Researcher: A histidine sits in a loop near a pair of prolines on our target, the ferredoxin subunit of bacterial bifunctional 3-phenylpropionate/cinnamic acid dioxygenase. The binder is an antibody Fv.

Target: MGKIKVLNIDDLDNNQSKVINVEDKEIAVFNVDGEFFAIDDKCSHADESLSEGEVYDCKVECPAHGAEFDLKTGEALTPPASKGVTCYKTTTDENSIYIEVEKDA

Starting binder: VH: QVQLQQSGPRLVRPSQTLSLTCAISGDSISNIKSVWSWIRQSPSRGLEWLGRTFYLGSWKNDYAVSVKSRITVNPDTSRNQFTLQLNSVTPEDTALYYCARDTVTEEGGYEGFDYWGQGTLVTVSS VL: QSALTQPASVSGSPGQSITISCTGTSSDIGYFNIVSWYQQHPDKAPKVLLYEVSKRASGVSSRFSGSKSGNTASLTISGLQAEDQADYHCSSFRHGSQWVFGGGTKLTVL

Modeller: Every structure and binding change here is a computational prediction, not an observation. HC and LC mark the binder's heavy and light chains, numbered sequentially rather than by an antibody scheme. Each design is built on, and compared with, the best so far: the incumbent.

Researcher: What's the verdict on HC p.Leu56Phe with LC p.His95Ile? In CDR-H2, the leucine lies against target Ala76, Leu77, Thr78 and Ser82. In CDR-L3, the histidine contacts target Glu54 and Tyr56 and hydrogen-bonds to Glu61.

Modeller: Unfavourable, with far weaker predicted binding, so the starting design stays. No reliable pose emerges, and neither swap can be singled out.

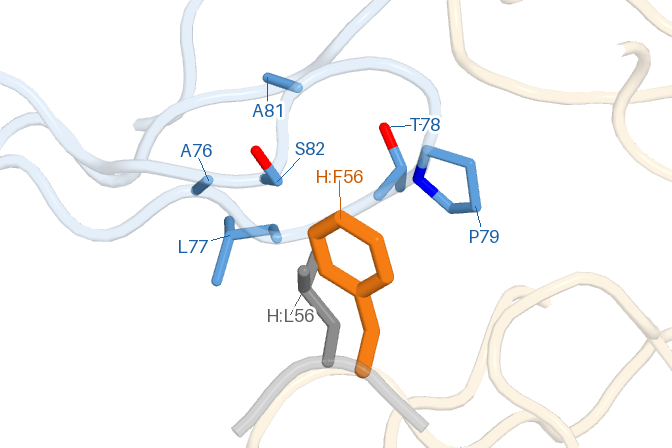
HC p.Leu56Phe, with the old side chain gray, the new one orange, and target Ala76, Leu77, Thr78, Pro79, Ala81 and Ser82 blue. The close-ups each come from a single predicted structure, whose polar contacts are dashed; the description keeps to bonds found in a majority of the models.

Researcher: Does LC p.His95Gly alone help or hurt? It removes that same ring from beside target Glu54, Tyr56 and Glu61.

Modeller: It helps predicted binding and becomes the incumbent. Glycine only grazes target Glu61, while LC Phe93 gains contact with target Gly66. The contacts don't fully explain the gain; perhaps glycine lets the loop settle more comfortably.

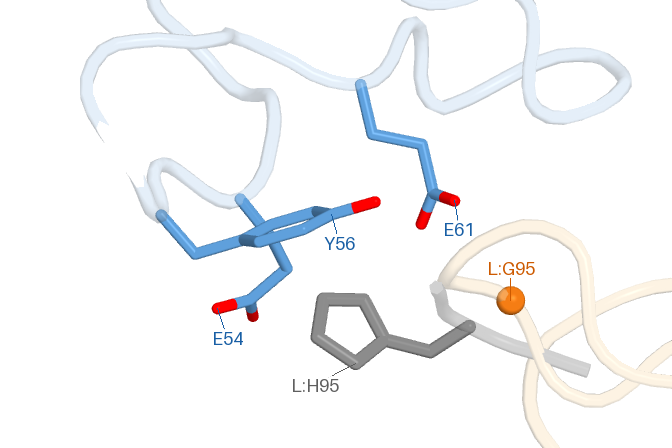
LC p.His95Gly with target Glu54, Tyr56 and Glu61.

Researcher: Would HC p.Thr105Ser with LC p.Tyr31Lys improve our hit? The CDR-H3 threonine has no stable target contact, and the CDR-L1 tyrosine rests on target Pro63.

Modeller: Yes, a predicted improvement, and both carry forward. LC Lys31 forms salt bridges with target Glu54 and Glu61, while HC Ser105 brushes target His45 and Pro80. Positive charge meeting an acidic patch is the likely reason, though neither swap is isolated.

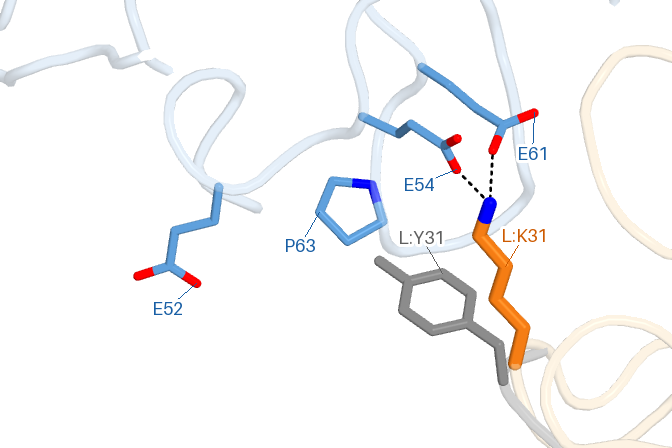
LC p.Tyr31Lys with target Glu52, Glu54, Glu61 and Pro63.

Researcher: Would I regret ordering HC p.Leu56Phe by itself, replacing the leucine against target Ala76, Leu77, Thr78 and Ser82?

Modeller: Probably; modelled binding gets far worse, and the incumbent stays. The ring reaches target Pro79 and Ala81 but leaves Ser82, and HC Lys60 loses its packing against target Leu77. A rigid aromatic seems to fit this loop less well than the smaller, branched leucine.

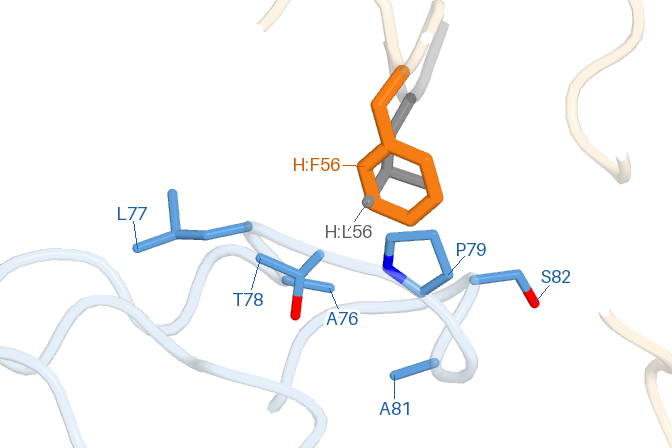
HC p.Leu56Phe with target Ala76, Leu77, Thr78, Pro79, Ala81 and Ser82.

Researcher: What's the verdict on LC p.Ile34Thr? This CDR-L1 isoleucine leans on target His65.

Modeller: Unfavourable, with weaker predicted binding, so isoleucine stays. Threonine makes no lasting contact, and HC Val35 replaces HC Val104 against target Pro79. The shorter, more polar side chain probably leaves the target histidine less well covered.

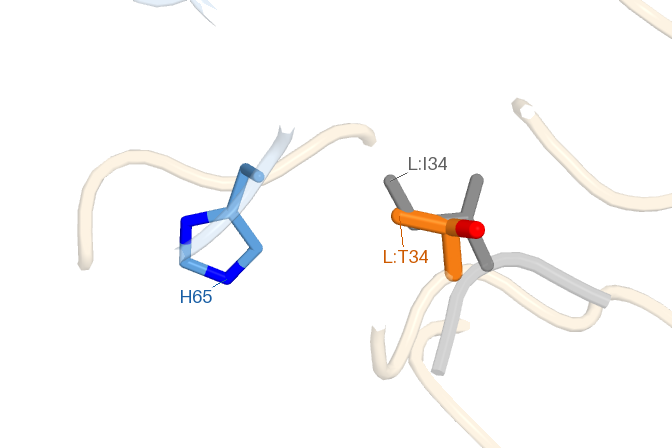
LC p.Ile34Thr with target His65.

Researcher: Say whether HC p.Tyr110Val with LC p.Phe93Asn hurts or helps. The CDR-H3 tyrosine lies against target Pro79 and Pro80 and hydrogen-bonds to the Pro79 backbone. The CDR-L3 phenylalanine covers target Gly66.

Modeller: It hurts predicted binding badly, and neither is kept. Valine contacts target His65 and Pro80 but gives up Pro79, hydrogen bond included, while asparagine finds no steady partner. Aromatic rings pack well against proline and glycine, so either loss could matter.

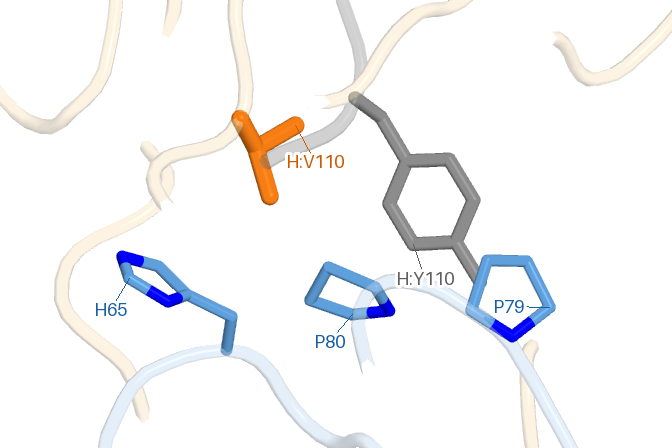
HC p.Tyr110Val with target His65, Pro79 and Pro80.

Researcher: Would HC p.Leu56Thr with LC p.Phe32Tyr improve on the incumbent? The leucine holds target Ala76 to Thr78 and Ser82. The CDR-L1 phenylalanine spans target Glu61, Pro63, Ala64, His65 and Gly66.

Modeller: No, a large predicted setback, so both are dropped. Threonine merely skims target Ala76 and Ala81, and tyrosine trades the broad packing for a hydrogen bond to target Glu61. Lost nonpolar contact at either position could be responsible.

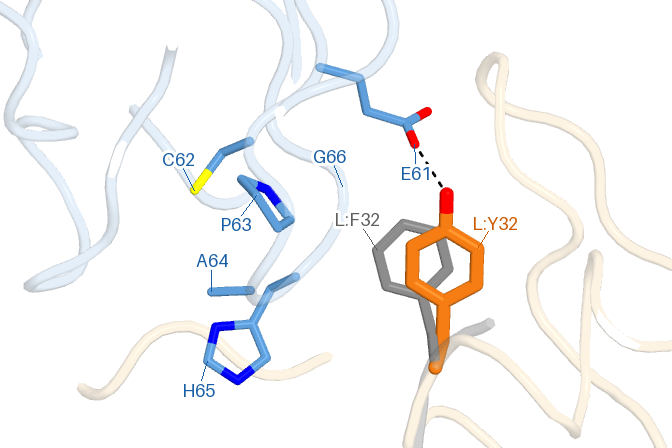
LC p.Phe32Tyr with target Glu61 through Gly66.

Researcher: Is HC p.Gly109Phe something I'd regret ordering? This CDR-H3 glycine has only faint contact with target His65 and Pro80.

Modeller: Not really; computed binding is about the same, and the incumbent stays. The ring settles against target His65, but that contact may be offset by the loss of glycine's backbone freedom.

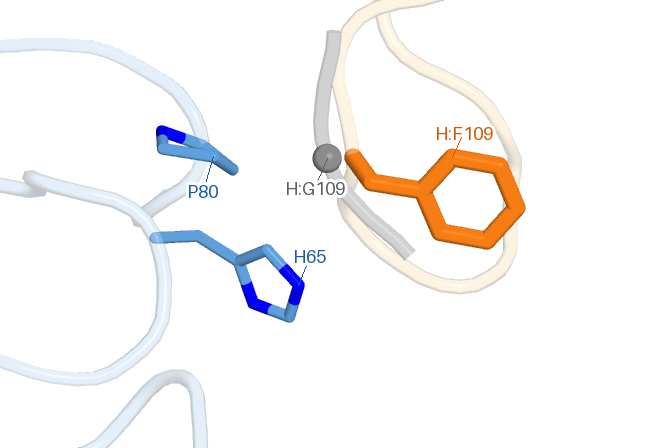
HC p.Gly109Phe with target His65 and Pro80.

Researcher: What's the verdict on HC p.Leu56Tyr, again at the leucine touching target Ala76, Leu77, Thr78 and Ser82?

Modeller: Unfavourable: predicted binding weakens, so leucine stays. Tyrosine shifts off target Ala76 and Leu77 onto Pro79 and Ala81, and HC Lys60 leaves target Leu77. HC Ile32 and Val35 pick up target Ser82 and Pro79, respectively, apparently without compensating. As with phenylalanine, the ring's shape is the likely problem.

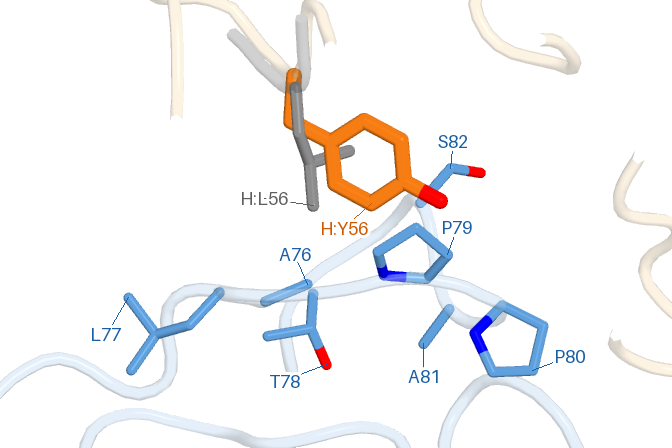
HC p.Leu56Tyr with target Ala76 through Ser82.

Researcher: Does LC p.Phe32Thr with LC p.Ile34Leu help or hurt? Both old residues touch target His65, and the phenylalanine also covers target Glu61, Pro63, Ala64 and Gly66.

Modeller: It hurts modelled binding severely, and the incumbent stands. The pose is too uncertain to read contacts from. Losing the ring is a plausible cause, but the leucine may contribute.

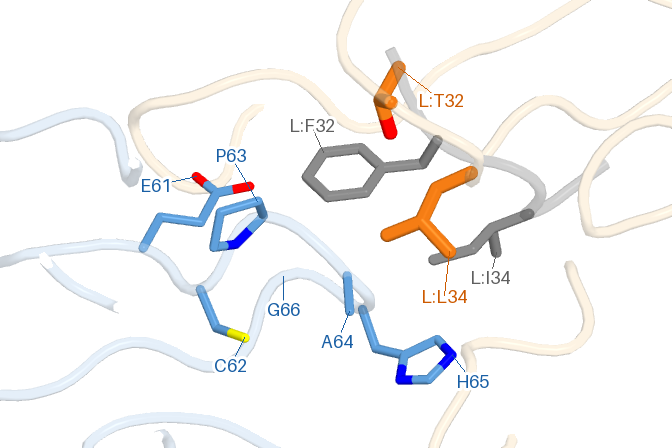
LC p.Phe32Thr and LC p.Ile34Leu with target Glu61 through Gly66.

Researcher: Would HC p.Glu107Asp with LC p.Gly96Arg improve our hit? The CDR-H3 glutamate grazes target His65, and the CDR-L3 glycine's backbone hydrogen-bonds to target Glu61.

Modeller: Yes, predicted binding improves, and both join the incumbent. Arginine keeps the backbone bond, adds a salt bridge to target Glu54 and lies against target Tyr56. Aspartate still only grazes target His65, and HC Val35 gains target Pro79. The contacts point to charge pairing at the acidic patch, though the swaps aren't separated.

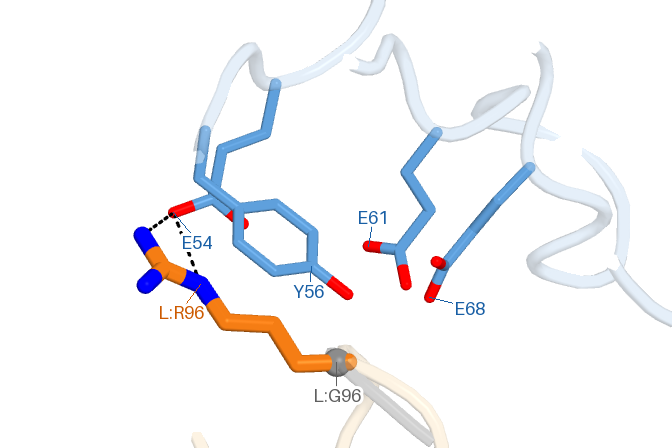
LC p.Gly96Arg with target Glu54, Tyr56, Glu61 and Glu68.

Researcher: Would I regret ordering HC p.Glu111Arg? This CDR-H3 glutamate has no consistent partner on the target.

Modeller: Not really; expected binding is essentially unchanged, and glutamate stays. Arginine finds no partner either, and HC Val104 slips off target Pro79. Positive charge seems to pay only where it reaches an acidic group.

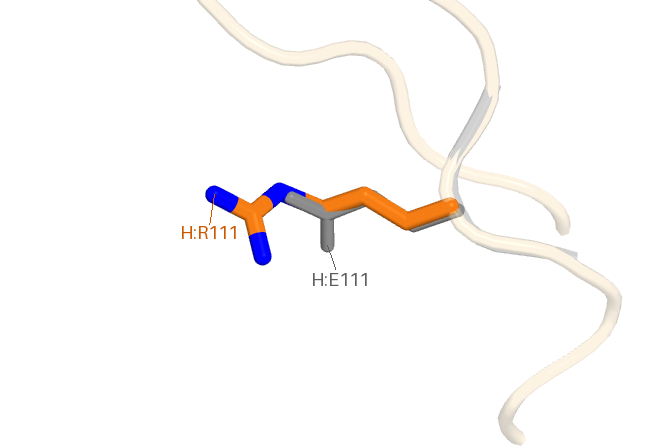
HC p.Glu111Arg, with no target residue near enough to draw.

Researcher: What's the verdict on HC p.Ser58Pro with HC p.Gly108Ala? The CDR-H2 serine brushes target Glu75, and the CDR-H3 glycine's backbone hydrogen-bonds to target His45 and His65.

Modeller: Neutral. Predicted binding is about level, and neither is kept. Proline still brushes target Glu75, while alanine loses the hydrogen bonds and just skims target His65. HC Lys60 and Val104 also leave target Leu77 and Pro79, respectively. The contacts don't explain why these losses cost so little.

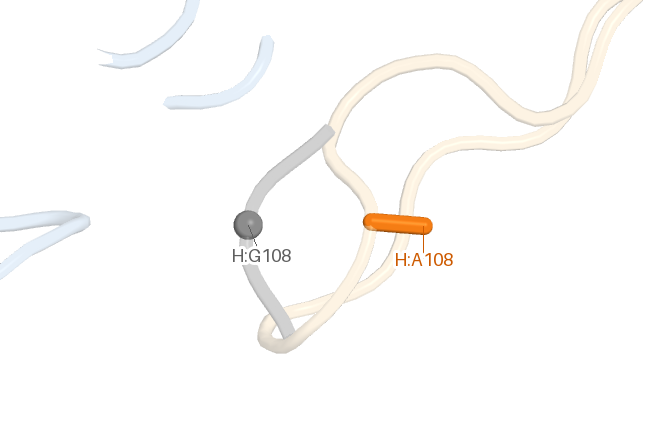
HC p.Gly108Ala, with the old binder overlaid on the new pose and no target residue near enough to draw.

Researcher: Does HC p.Arg52Phe with LC p.Phe93Thr hurt or help? The CDR-H2 arginine lightly touches target Thr78 and Pro79, and LC Phe93 sits on target Gly66.

Modeller: It hurts predicted binding greatly, so the incumbent stays. HC Phe52 scarcely reaches target Pro79, LC Thr93 has no stable contact, and HC Leu56 loses target Leu77 and Thr78. A disturbed CDR-H2, the missing LC ring, or both could account for it.

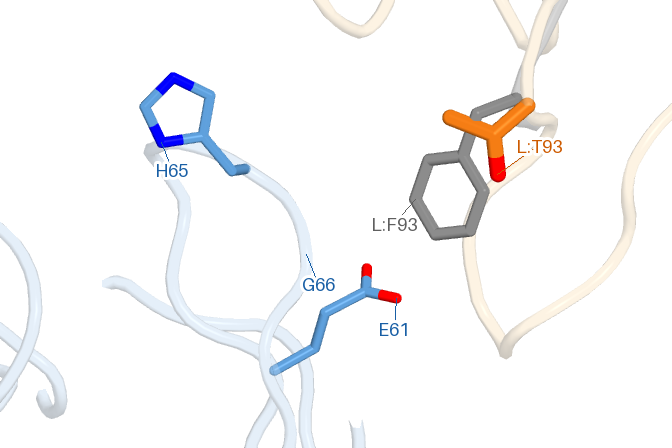
LC p.Phe93Thr with target Glu61, His65 and Gly66.

Researcher: Would HC p.Val104Ile with LC p.Phe32Asn improve on the incumbent? The CDR-H3 valine rests on target Pro79 and Pro80, and the phenylalanine on target Glu61 and Pro63 through Gly66.

Modeller: No, a large predicted setback, and neither carries forward. Isoleucine keeps both prolines, but asparagine holds nothing steadily, and LC Lys31 loses its salt bridges to target Glu54 and Glu61. That suggests the ring also helps position its neighbour, although the HC swap can't be cleared.

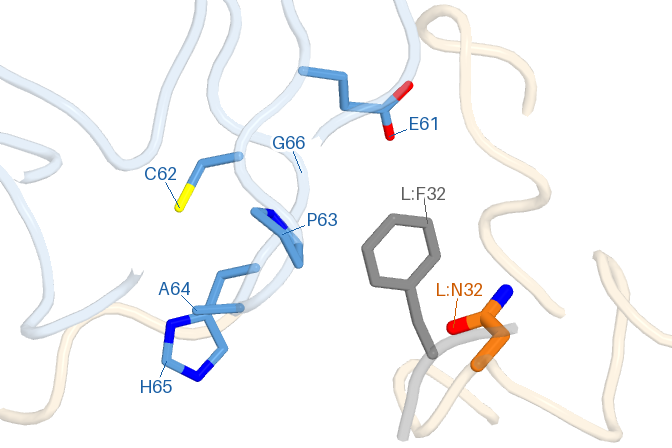
LC p.Phe32Asn with target Glu61 through Gly66.

Researcher: Which design is best overall?

Modeller: The one carrying HC p.Thr105Ser and p.Glu107Asp with LC p.Tyr31Lys, p.His95Gly and p.Gly96Arg. It is predicted to bind far better than the start, with a confidently modelled interface.

Its sequence: VH: QVQLQQSGPRLVRPSQTLSLTCAISGDSISNIKSVWSWIRQSPSRGLEWLGRTFYLGSWKNDYAVSVKSRITVNPDTSRNQFTLQLNSVTPEDTALYYCARDTVSEDGGYEGFDYWGQGTLVTVSS VL: QSALTQPASVSGSPGQSITISCTGTSSDIGKFNIVSWYQQHPDKAPKVLLYEVSKRASGVSSRFSGSKSGNTASLTISGLQAEDQADYHCSSFRGRSQWVFGGGTKLTVL

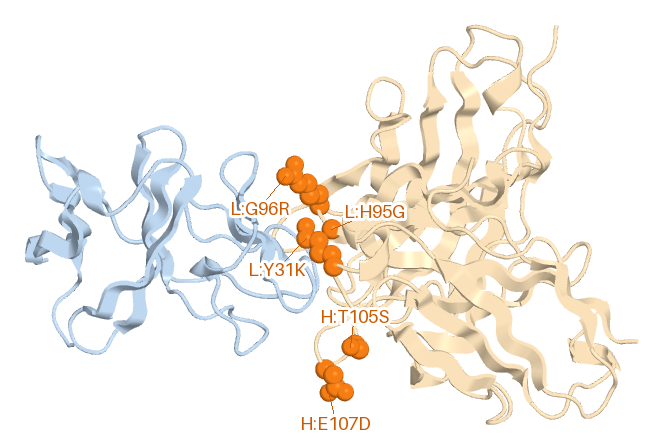
The whole final complex, with the target pale blue, the binder pale orange and side chains that differ from the start as orange spheres.

Researcher: So what does this target want from a binder?

Modeller: At the acidic patch of target Glu54 and Glu61, the predictions favour long, positive side chains, LC Lys31 and Arg96, with glycine at LC position 95. Around target His65 and Gly66, they favour nonpolar cover from LC Phe32, Ile34 and Phe93. Every design replacing either phenylalanine fares far worse, though always alongside another swap.

Along target Glu75 to Ser82, the clearest preference is for leucine at HC position 56. In the model, HC Phe54 and Tyr110 lay rings against target Pro79, with the tyrosine also bonding to its backbone, and HC Lys60 pairs with target Glu75.

The predictions argue against aromatics at HC position 56 and against polar replacements for the nonpolar contacts. They show no benefit from extra bulk at HC position 109, or from positive charge that cannot reach the target.